The starting design was an antibody Fv placed against a response regulator from Chitinophaga. All structures and binding changes described here were predicted by computation, and none was observed experimentally.

Target sequence: MVKQIMIIDDDRDELEIFLEALEGVPAPYACTYAQSPEEAMIMLGDLQPDYIFIDFNMPRTNGLECLKAIKKLEQLRDTPLIIYSNSINDATRRDAYSAGAASCIVKPPTIEILTSMLKNILD

Starting design: VH: EVQLVESGGGLVRPGRSLRLSCTVSGFDFSNKAMSWVRQAPGKGLEWISFIRNKAFGGTKEYAASVKGRFTISRDDSKNIAYLQMNSLKTEDTAVYYCTRTREYYSGYNGNATLGVWGQGTTVTVSS VL: DIQMTQSPSSLSASVGDRVTITCRTSQDSYSNIAWYQQKPGKAPKLLIFDTRTLKTGVPSRFSGSGSGTVFTLTISSLQPEDFAAYYCQQSYGNTLTFGQGTRLEIK

Folding the sequences together gives this model.
Amino acid sequence: MVKQIMIIDDDRDELEIFLEALEGVPAPYACTYAQSPEEAMIMLGDLQPDYIFIDFNMPRTNGLECLKAIKKLEQLRDTPLIIYSNSINDATRRDAYSAGAASCIVKPPTIEILTSMLKNILD
Amino acid sequence: EVQLVESGGGLVRPGRSLRLSCTVSGFDFSNKAMSWVRQAPGKGLEWISFIRNKAFGGTKEYAASVKGRFTISRDDSKNIAYLQMNSLKTEDTAVYYCTRTREYYSGYNGNATLGVWGQGTTVTVSS
Amino acid sequence: DIQMTQSPSSLSASVGDRVTITCRTSQDSYSNIAWYQQKPGKAPKLLIFDTRTLKTGVPSRFSGSGSGTVFTLTISSLQPEDFAAYYCQQSYGNTLTFGQGTRLEIK
């Protein structure tokens, strides 16, 4: 069964990093990229991903605001939402979990480490 | 390390057949789509076929120039992709590359790109 | 069926020059463009996908832009290793299409 993954990140370099890391995961995936929370919210009216990765630092609508908006979508209530950020301090981590994040991960320095993290998260 | 190695090229007369192989190592072949791209001498790149992995239904697609004559296939247990080329024409003379196809959506737009390439194998169709 | 036309077909430039290659599609497929580099006797190499996203390891002097039916590849300061053929590519429906190529030669 193909897992449906959405990544929400305004930095297109992150799309390359994520896709490259997914190529190392041994299970089948379909990946959808949304370049903004606004684009993601439109698409989530039609899509039901199995996992959603949300960058924290985005213009206009940050990742926490995006996560809260997604949590209001009834059809996605059980969908794991993962905050995926360059840095995560204790306050940010606490706020994300309070808002319903399934996990908070720090963007790793190498694609190999990201692949390992994705293997663990995606089963 | 990721490697794709094409083999099976050679000189063949028009109307004959050849089968190309692409031997894959360094990644989980069974979960990746694969393409064949050719390049005639002095010409540009022409995509000719792809095959999706089993999880995506194993669907096959062909460029109009080869549809009905070429058949793409894969053996996941051996990590080999194949291109069966029947009824060869002189226009089929080219270097044939196998490539790993990456598919993704950007917004609603489906995209496919060719991120990993073999070295190519040469097919010459001549009297 | 998408047709992709690159301009110019060939171009001579000097090290340090800014170079722009244009790819025009026959219709808006709403899909993004990829760019490939091919040196003589070698397989193509993916440089840019999703119109402007650099593949891992590609130098930042390469950039992509465009939307709709017109897309560009720019090399901001040409280096000796950049003399090659360049191809744009788009996926549409269930097929992939390449532009005819642009040869970039040393002046």
């Amino acid at each position: 069964m193909v897992k449906q993954i959405m990544i929400i990140d305004d930095d297109r370099d992150e799309l390359e990093i994520f896709l490259e890391a997914l190529e190392g995961v041994p299970a089948p995936y379909a990946c959808t990229y949304a370049q903004s929370p606004e684009e993601a919210m439109i698409m989530l009216g039609d899509l039901q991903p199995d996992y959603i990765f949300i960058d924290f630092n985005m213009p206009r609508t940050n990742g926490l605001e995006c996560l809260k908006a997604i949590k209001k979508l009834e059809q996605l209530r059980d969908t794991p939402l993962i905050i995926y950020s360059n840095s995560i301090n204790d306050a940010t981590r606490r706020d994300a979990y309070s808002a319903g994040a399934a996990s908070c991960i720090v963007k790793p320095p190498t694609i190999e480490i990201l692949t390992s993290m994705l293997k663990n998260i995606l089963d | 390390e990721v490697q794709l190695v094409e083999s099976g090229g050679g000189l063949v007369r028009p109307g004959r057949s050849l089968r190309l192989s692409c031997t894959v190592s360094g990644f989980d072949f069974s979960n990746k789509a694969m393409s064949w791209v050719r390049q005639a001498p002095g010409k540009g790149l022409e995509w000719i076929s792809f095959i999706r992995n089993k999880a995506f239904g194993g669907t096959k697609e062909y460029a109009a120039s080869v549809k009905g004559r070429f058949t793409i296939s894969r053996d996941d247990s051996k990590n080999i992709a194949y291109l069966q080329m029947n009824s060869l024409k002189t226009e089929d003379t080219a270097v044939y590359y196998c490539t790993r196809t990456r598919e993704y959506y950007s917004g609603y737009n489906g995209n496919a790109t060719l991120g990993v390439w073999g070295q190519g194998t040469t097919v010459t169709v001549s009297s | 069926d998408i047709q992709m036309t690159q301009s110019p077909s060939s171009l001579s430039a000097s090290v340090g020059d800014r170079v722009t290659i244009t790819c025009r599609t026959s219709q808006d497929s709403y899909s993004n463009i990829a760019w490939y580099q091919q040196k003589p006797g070698k397989a193509p190499k993916l440089l840019i996908f999703d119109t402007r996203t650099l593949k891992t390891g590609v130098p930042s002097r390469f950039s992509g832009s465009g939307s709709g039916t017109v897309f560009t590849l720019t090399i901001s300061s040409l280096q000796p290793e950049d003399f090659a053929a360049y191809y744009c590519q788009q996926s549409y429906g269930n097929t992939l299409t390449f532009g005819q190529g642009t040869r970039l030669e040393i002046k």

Residues are numbered sequentially along each chain, without an antibody numbering scheme. The heavy-chain CDR-H3 loop lay along the target strand containing Cys31 and Tyr33 and reached the helix bearing Glu16, Glu20 and Glu23. CDR-H1 and CDR-H2 sat around target Pro26 to Ala30, while light-chain CDR-L2 faced target Arg12 and Glu16. Each step was built on the best design so far, the current lead, and compared with it.

## Step 1: Heavy-chain 102 and 107

Heavy-chain p.Arg102Asn and p.Gly107Met were made together. Arg102 had formed salt bridges with target Glu16, Glu20 and Glu23 and touched Leu19, while Gly107 had shared a backbone hydrogen bond with target Tyr33. Predicted binding was greatly reduced, and the pair was dropped. The variant could not be placed reliably. Short, neutral asparagine cannot replace arginine among three carboxylates, a plausible cause, although neither substitution was tested alone.

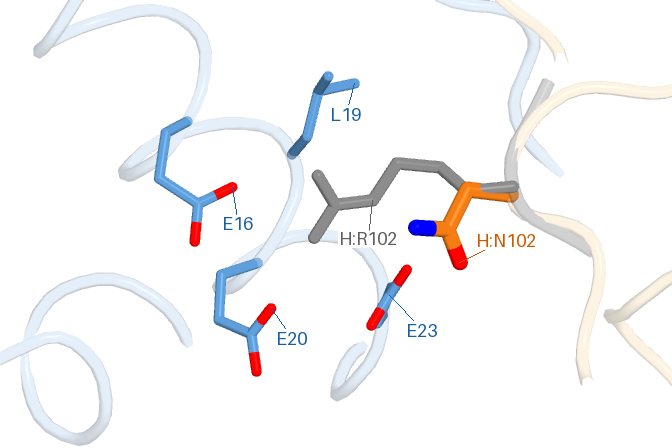
Heavy-chain p.Arg102Asn is overlaid on the earlier pose, with the old side chain gray, the new one orange, and target Glu16, Leu19, Glu20 and Glu23 blue. Throughout, dashed lines are the polar contacts of just the one model drawn; the discussion ignores those that don't recur across predictions.

## Step 2: Light-chain 49

Light-chain p.Phe49Asp replaced a framework ring that rested on target Leu15, Glu16 and Leu19. It was predicted to be very harmful and was discarded. No dependable pose emerged. Aspartate probably left the two leucines uncovered and brought a negative charge close to Glu16.

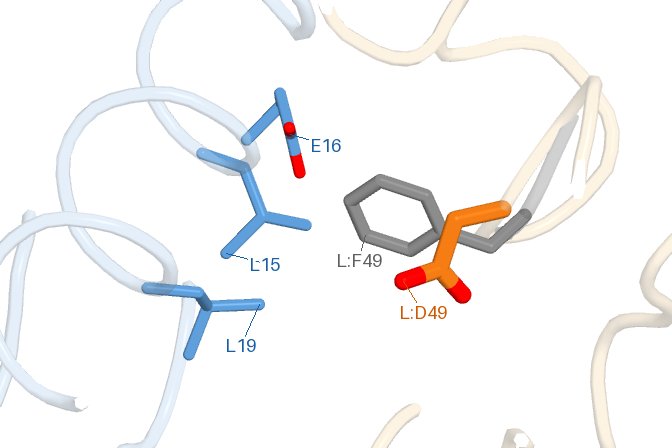
Light-chain p.Phe49Asp is overlaid on the earlier pose near target Leu15, Glu16 and Leu19.

## Step 3: Heavy-chain 107

Heavy-chain p.Gly107Leu added a side chain to the CDR-H3 residue whose backbone bonded to target Tyr33. Predicted binding improved, and this variant became the current lead.

Leu107 packed against target Glu39, Ile42 and Met43. The Tyr33 bond disappeared, and heavy-chain Tyr108 lost target Met43 and Asp46. Among other shifts, heavy-chain Tyr104 gained contact with target Cys31. Covering a largely nonpolar patch, which glycine could not reach, apparently outweighed the losses.

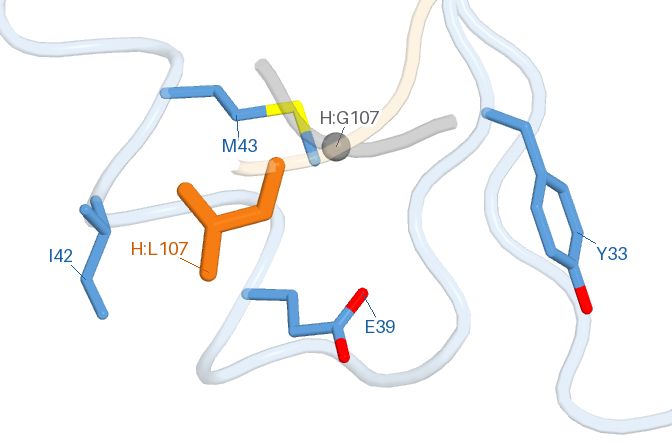
Heavy-chain p.Gly107Leu is shown with target Tyr33, Glu39, Ile42 and Met43.

## Step 4: Heavy-chain 104

Heavy-chain p.Tyr104Phe removed the hydroxyl from a CDR-H3 ring that by now lay against target Leu15, Leu19, Cys31 and Tyr33. The substitution was predicted to be helpful and joined the current lead.

Phenylalanine kept the same partners, while light-chain Arg52 and Thr56 picked up packing against target Arg12 and Glu16, respectively. These nonpolar surroundings may have had little use for a hydroxyl, but the ring's own contacts did not explain the gain.

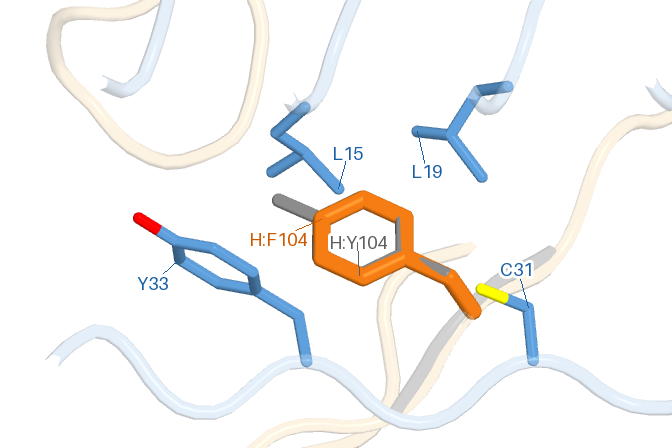
Heavy-chain p.Tyr104Phe is shown with target Leu15, Leu19, Cys31 and Tyr33.

## Step 5: Light-chain 50

In CDR-L2, light-chain p.Asp50Trp replaced a salt-bridge partner of target Arg12. Predicted binding was sharply reduced, so Asp50 stayed. The variant's position on the target was uncertain. Tryptophan removed the complementary charge and may also have been too bulky.

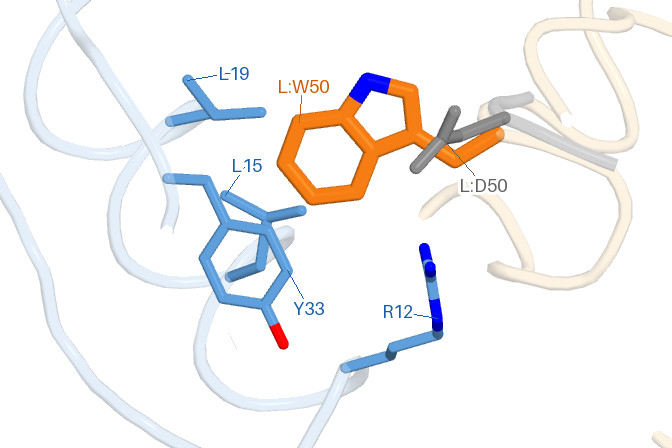
Light-chain p.Asp50Trp is overlaid on the earlier pose near target Arg12, Leu15, Leu19 and Tyr33.

## Step 6: Light-chain 53 and 55

This step combined light-chain p.Thr53Ile and p.Lys55Pro. Thr53 had touched and hydrogen-bonded to target Arg12, and Lys55 had formed salt bridges with target Glu16 and Glu20. Together they were predicted to be very harmful, and neither was kept.

Ile53 packed against target Arg12 and Leu15 without the hydrogen bond, and Pro55 only grazed Glu16. Lost polar pairing probably outweighed the added nonpolar contact, and proline may have strained the loop. The two substitutions' effects could not be separated.

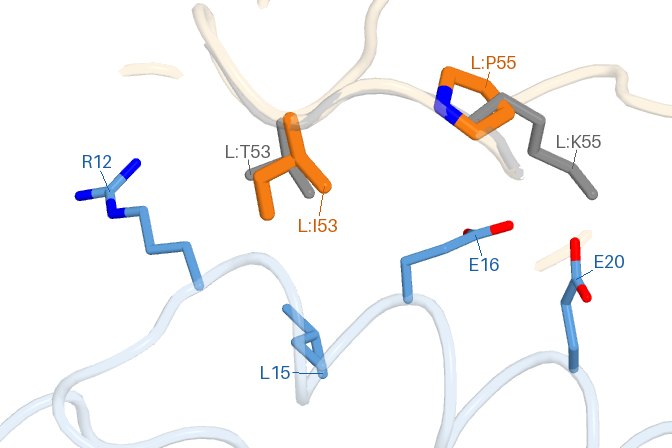
Light-chain p.Thr53Ile and p.Lys55Pro are shown with target Arg12, Leu15, Glu16 and Glu20.

## Step 7: Heavy-chain 104 and 105

Heavy-chain p.Phe104Met came with p.Tyr105Val. Phe104 had covered target Leu15, Leu19, Cys31 and Tyr33, and the Tyr105 backbone had hydrogen-bonded to those of Cys31 and Tyr33. A large reduction in predicted binding followed, leaving the current lead in place.

No reliable pose was found. Flexible methionine may have filled the ring's space poorly, or branched valine may have disturbed the backbone pairing.

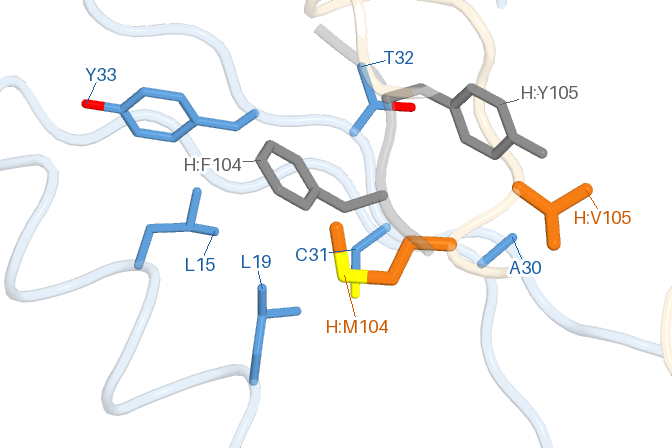
Heavy-chain p.Phe104Met and p.Tyr105Val are shown with target Leu15, Leu19, Ala30, Cys31, Thr32 and Tyr33.

## Step 8: Heavy-chain 31 and light-chain 52

Heavy-chain p.Asn31Leu was paired with light-chain p.Arg52Gln. Asn31, in CDR-H1, had touched target Ala27 and Pro28, while Arg52 had leaned against target Arg12 despite their like charges. Predicted binding was reduced, and both were set aside.

Leu31 extended its packing to target Pro26, but heavy-chain Asp28 lost that proline. Gln52 still touched target Arg12. Removing the apparent repulsion might have seemed favorable, and the contacts did not clearly explain the decline or assign it to either substitution.

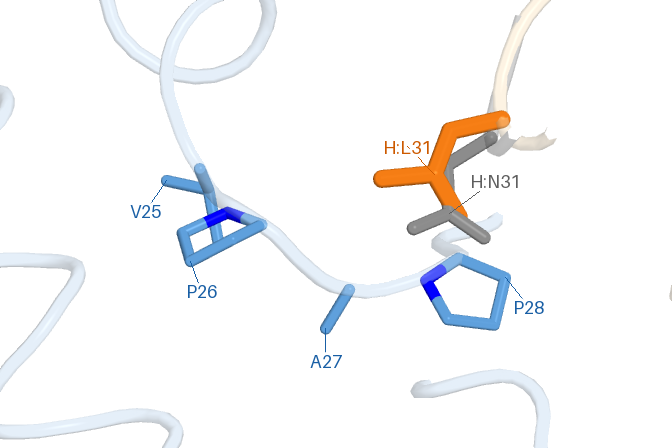
Heavy-chain p.Asn31Leu is shown with target Val25, Pro26, Ala27 and Pro28.

## Step 9: Heavy-chain 110 and 113

Heavy-chain p.Gly110Ser and p.Thr113Leu altered two CDR-H3 residues that made no persistent contact with the target. The pair was predicted to be helpful, and both entered the current lead.

Neither new residue touched the target consistently, although light-chain Phe49 gained contact with target Leu15. Better support for the loop was a possible explanation, but the contacts did not establish it or show which substitution mattered.

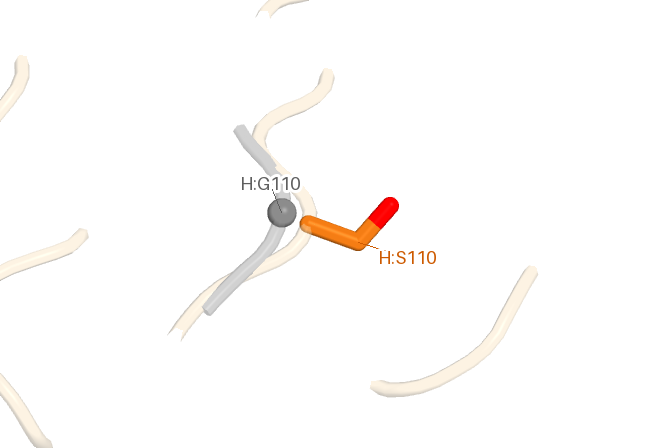
Heavy-chain p.Gly110Ser is shown, with no target residue near enough to be drawn.

## Step 10: Light-chain 49

Light-chain p.Phe49Arg put a positive charge where the ring met target Leu15, Glu16 and Leu19. Predicted binding was severely reduced, and Phe49 was retained. The variant had no trustworthy pose. With both aspartate and arginine faring badly, covering the leucines seemed more important here than complementing Glu16.

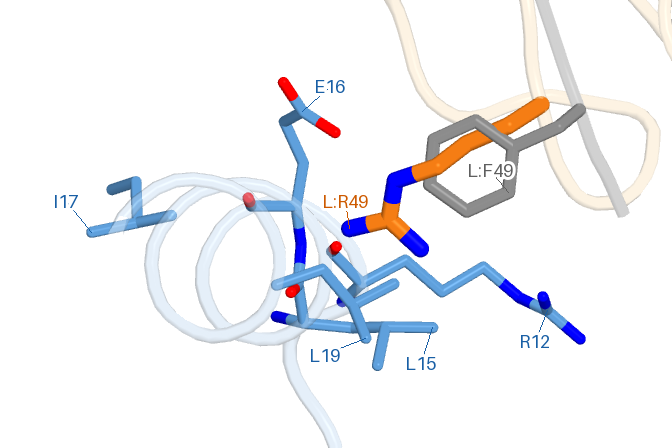
Light-chain p.Phe49Arg is overlaid on the earlier pose near target Arg12, Leu15, Glu16, Ile17 and Leu19.

## Step 11: Heavy-chain 107

Heavy-chain p.Leu107Ala shortened the side chain lying on target Glu39, Ile42 and Met43. This was predicted to be very harmful, so leucine stayed.

Alanine reached only Glu39, and light-chain Phe49 lost target Leu15. Both glycine and alanine had now fared worse than leucine, suggesting that the position needed enough nonpolar bulk to reach Ile42 and Met43.

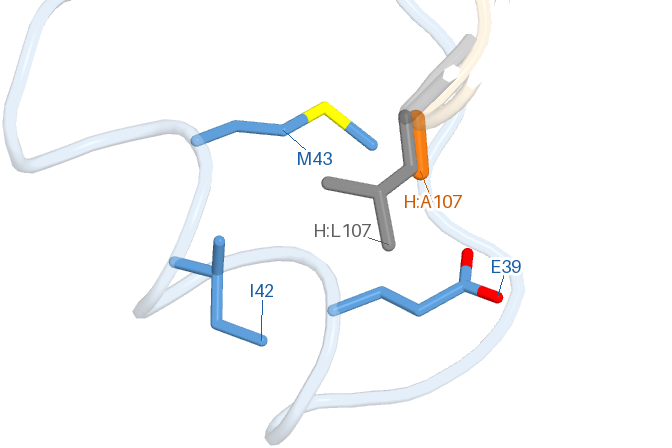
Heavy-chain p.Leu107Ala is shown with target Glu39, Ile42 and Met43.

## Step 12: Light-chain 56

Light-chain p.Thr56Tyr enlarged a residue that touched target Glu16 and hydrogen-bonded to it through both backbone and side chain. Predicted binding was essentially unchanged, and the current lead kept threonine.

Tyr56 preserved the backbone bond and packing and reached target Ile111. However, the side-chain bond was lost, as was light-chain Phe49's contact with target Leu15. Gains and losses apparently balanced.

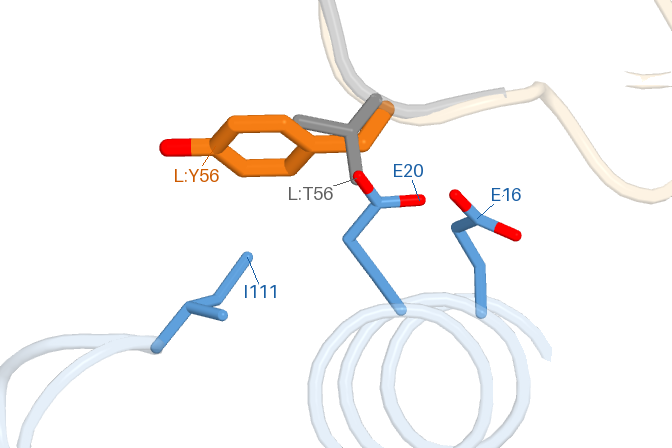
Light-chain p.Thr56Tyr is shown with target Glu16, Glu20 and Ile111.

## Step 13: Light-chain 52 and 53

Light-chain p.Arg52Gln and p.Thr53His changed two neighbors that both rested against target Arg12. The combination greatly reduced predicted binding and was not adopted.

Its pose was too uncertain to interpret. Histidine may have crowded Arg12, but p.Arg52Gln had now appeared in two unfavorable pairs and could also have contributed.

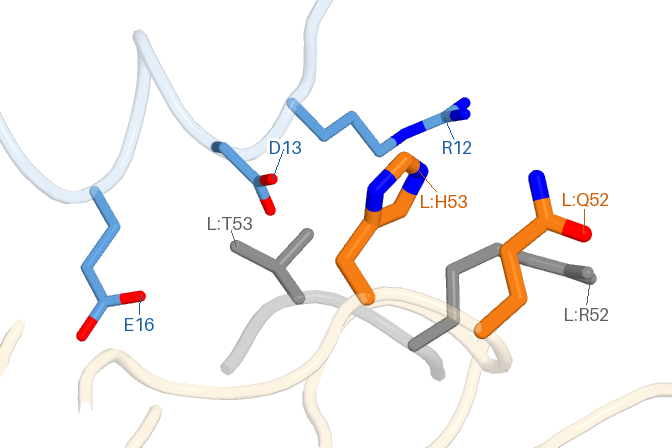
Light-chain p.Thr53His and p.Arg52Gln are shown with target Arg12, Asp13 and Glu16.

## Step 14: Heavy-chain 104

Heavy-chain p.Phe104Tyr restored the hydroxyl to the ring contacting target Leu15, Leu19, Cys31 and Tyr33. It was predicted to be about harmless, with no clear gain, and phenylalanine remained.

Tyrosine kept those contacts except Tyr33. The advantage of phenylalanine in step 4 therefore did not recur, perhaps because it depended on the loop as it stood before step 9.

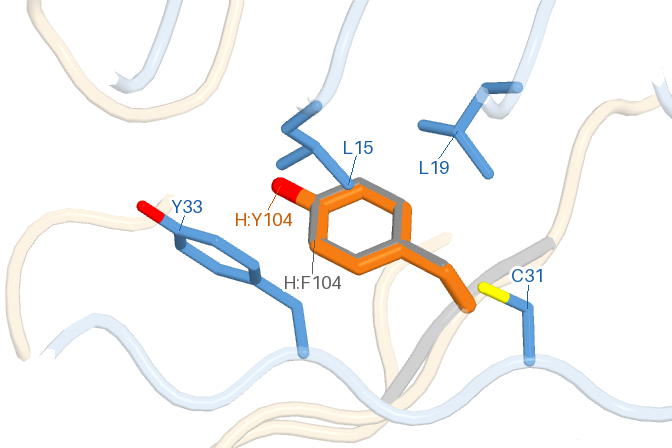
Heavy-chain p.Phe104Tyr is shown with target Leu15, Leu19, Cys31 and Tyr33.

## The resulting design

The best design overall came from step 9 and carried heavy-chain p.Tyr104Phe, p.Gly107Leu, p.Gly110Ser and p.Thr113Leu, with the original light chain. Its predicted binding was greatly improved over the start, and its interface was modelled with confidence.

Final design: VH: EVQLVESGGGLVRPGRSLRLSCTVSGFDFSNKAMSWVRQAPGKGLEWISFIRNKAFGGTKEYAASVKGRFTISRDDSKNIAYLQMNSLKTEDTAVYYCTRTREFYSLYNSNALLGVWGQGTTVTVSS VL: DIQMTQSPSSLSASVGDRVTITCRTSQDSYSNIAWYQQKPGKAPKLLIFDTRTLKTGVPSRFSGSGSGTVFTLTISSLQPEDFAAYYCQQSYGNTLTFGQGTRLEIK

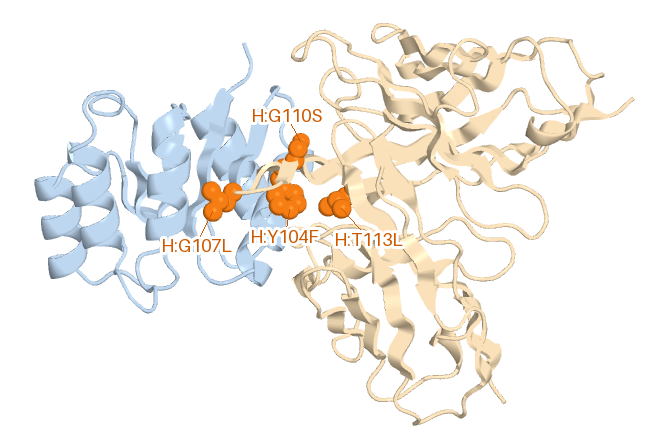
The whole final complex is shown with the target pale blue, the binder pale orange, and side chains that differ from the start as orange spheres.

The predictions favored nonpolar cover for two target patches: leucine at heavy-chain 107 over Ile42 and Met43, and aromatic rings at light-chain 49 and heavy-chain 104 over Leu15 and Leu19. Either phenylalanine or tyrosine served at 104 in the final loop, alongside the backbone pairing of heavy-chain Tyr105 with the target strand. Heavy-chain Ser110 and Leu113 were favored as a pair, apparently indirectly.

Around these patches, the favored designs kept complementary charges: light-chain Asp50 against target Arg12, and heavy-chain Arg102 and light-chain Lys55 against the glutamate-rich helix, although the latter two were replaced only in paired substitutions. Light-chain 56 tolerated threonine or tyrosine. The predictions argued against charge at light-chain 49, a small residue at heavy-chain 107, and giving up salt bridges for nonpolar bulk.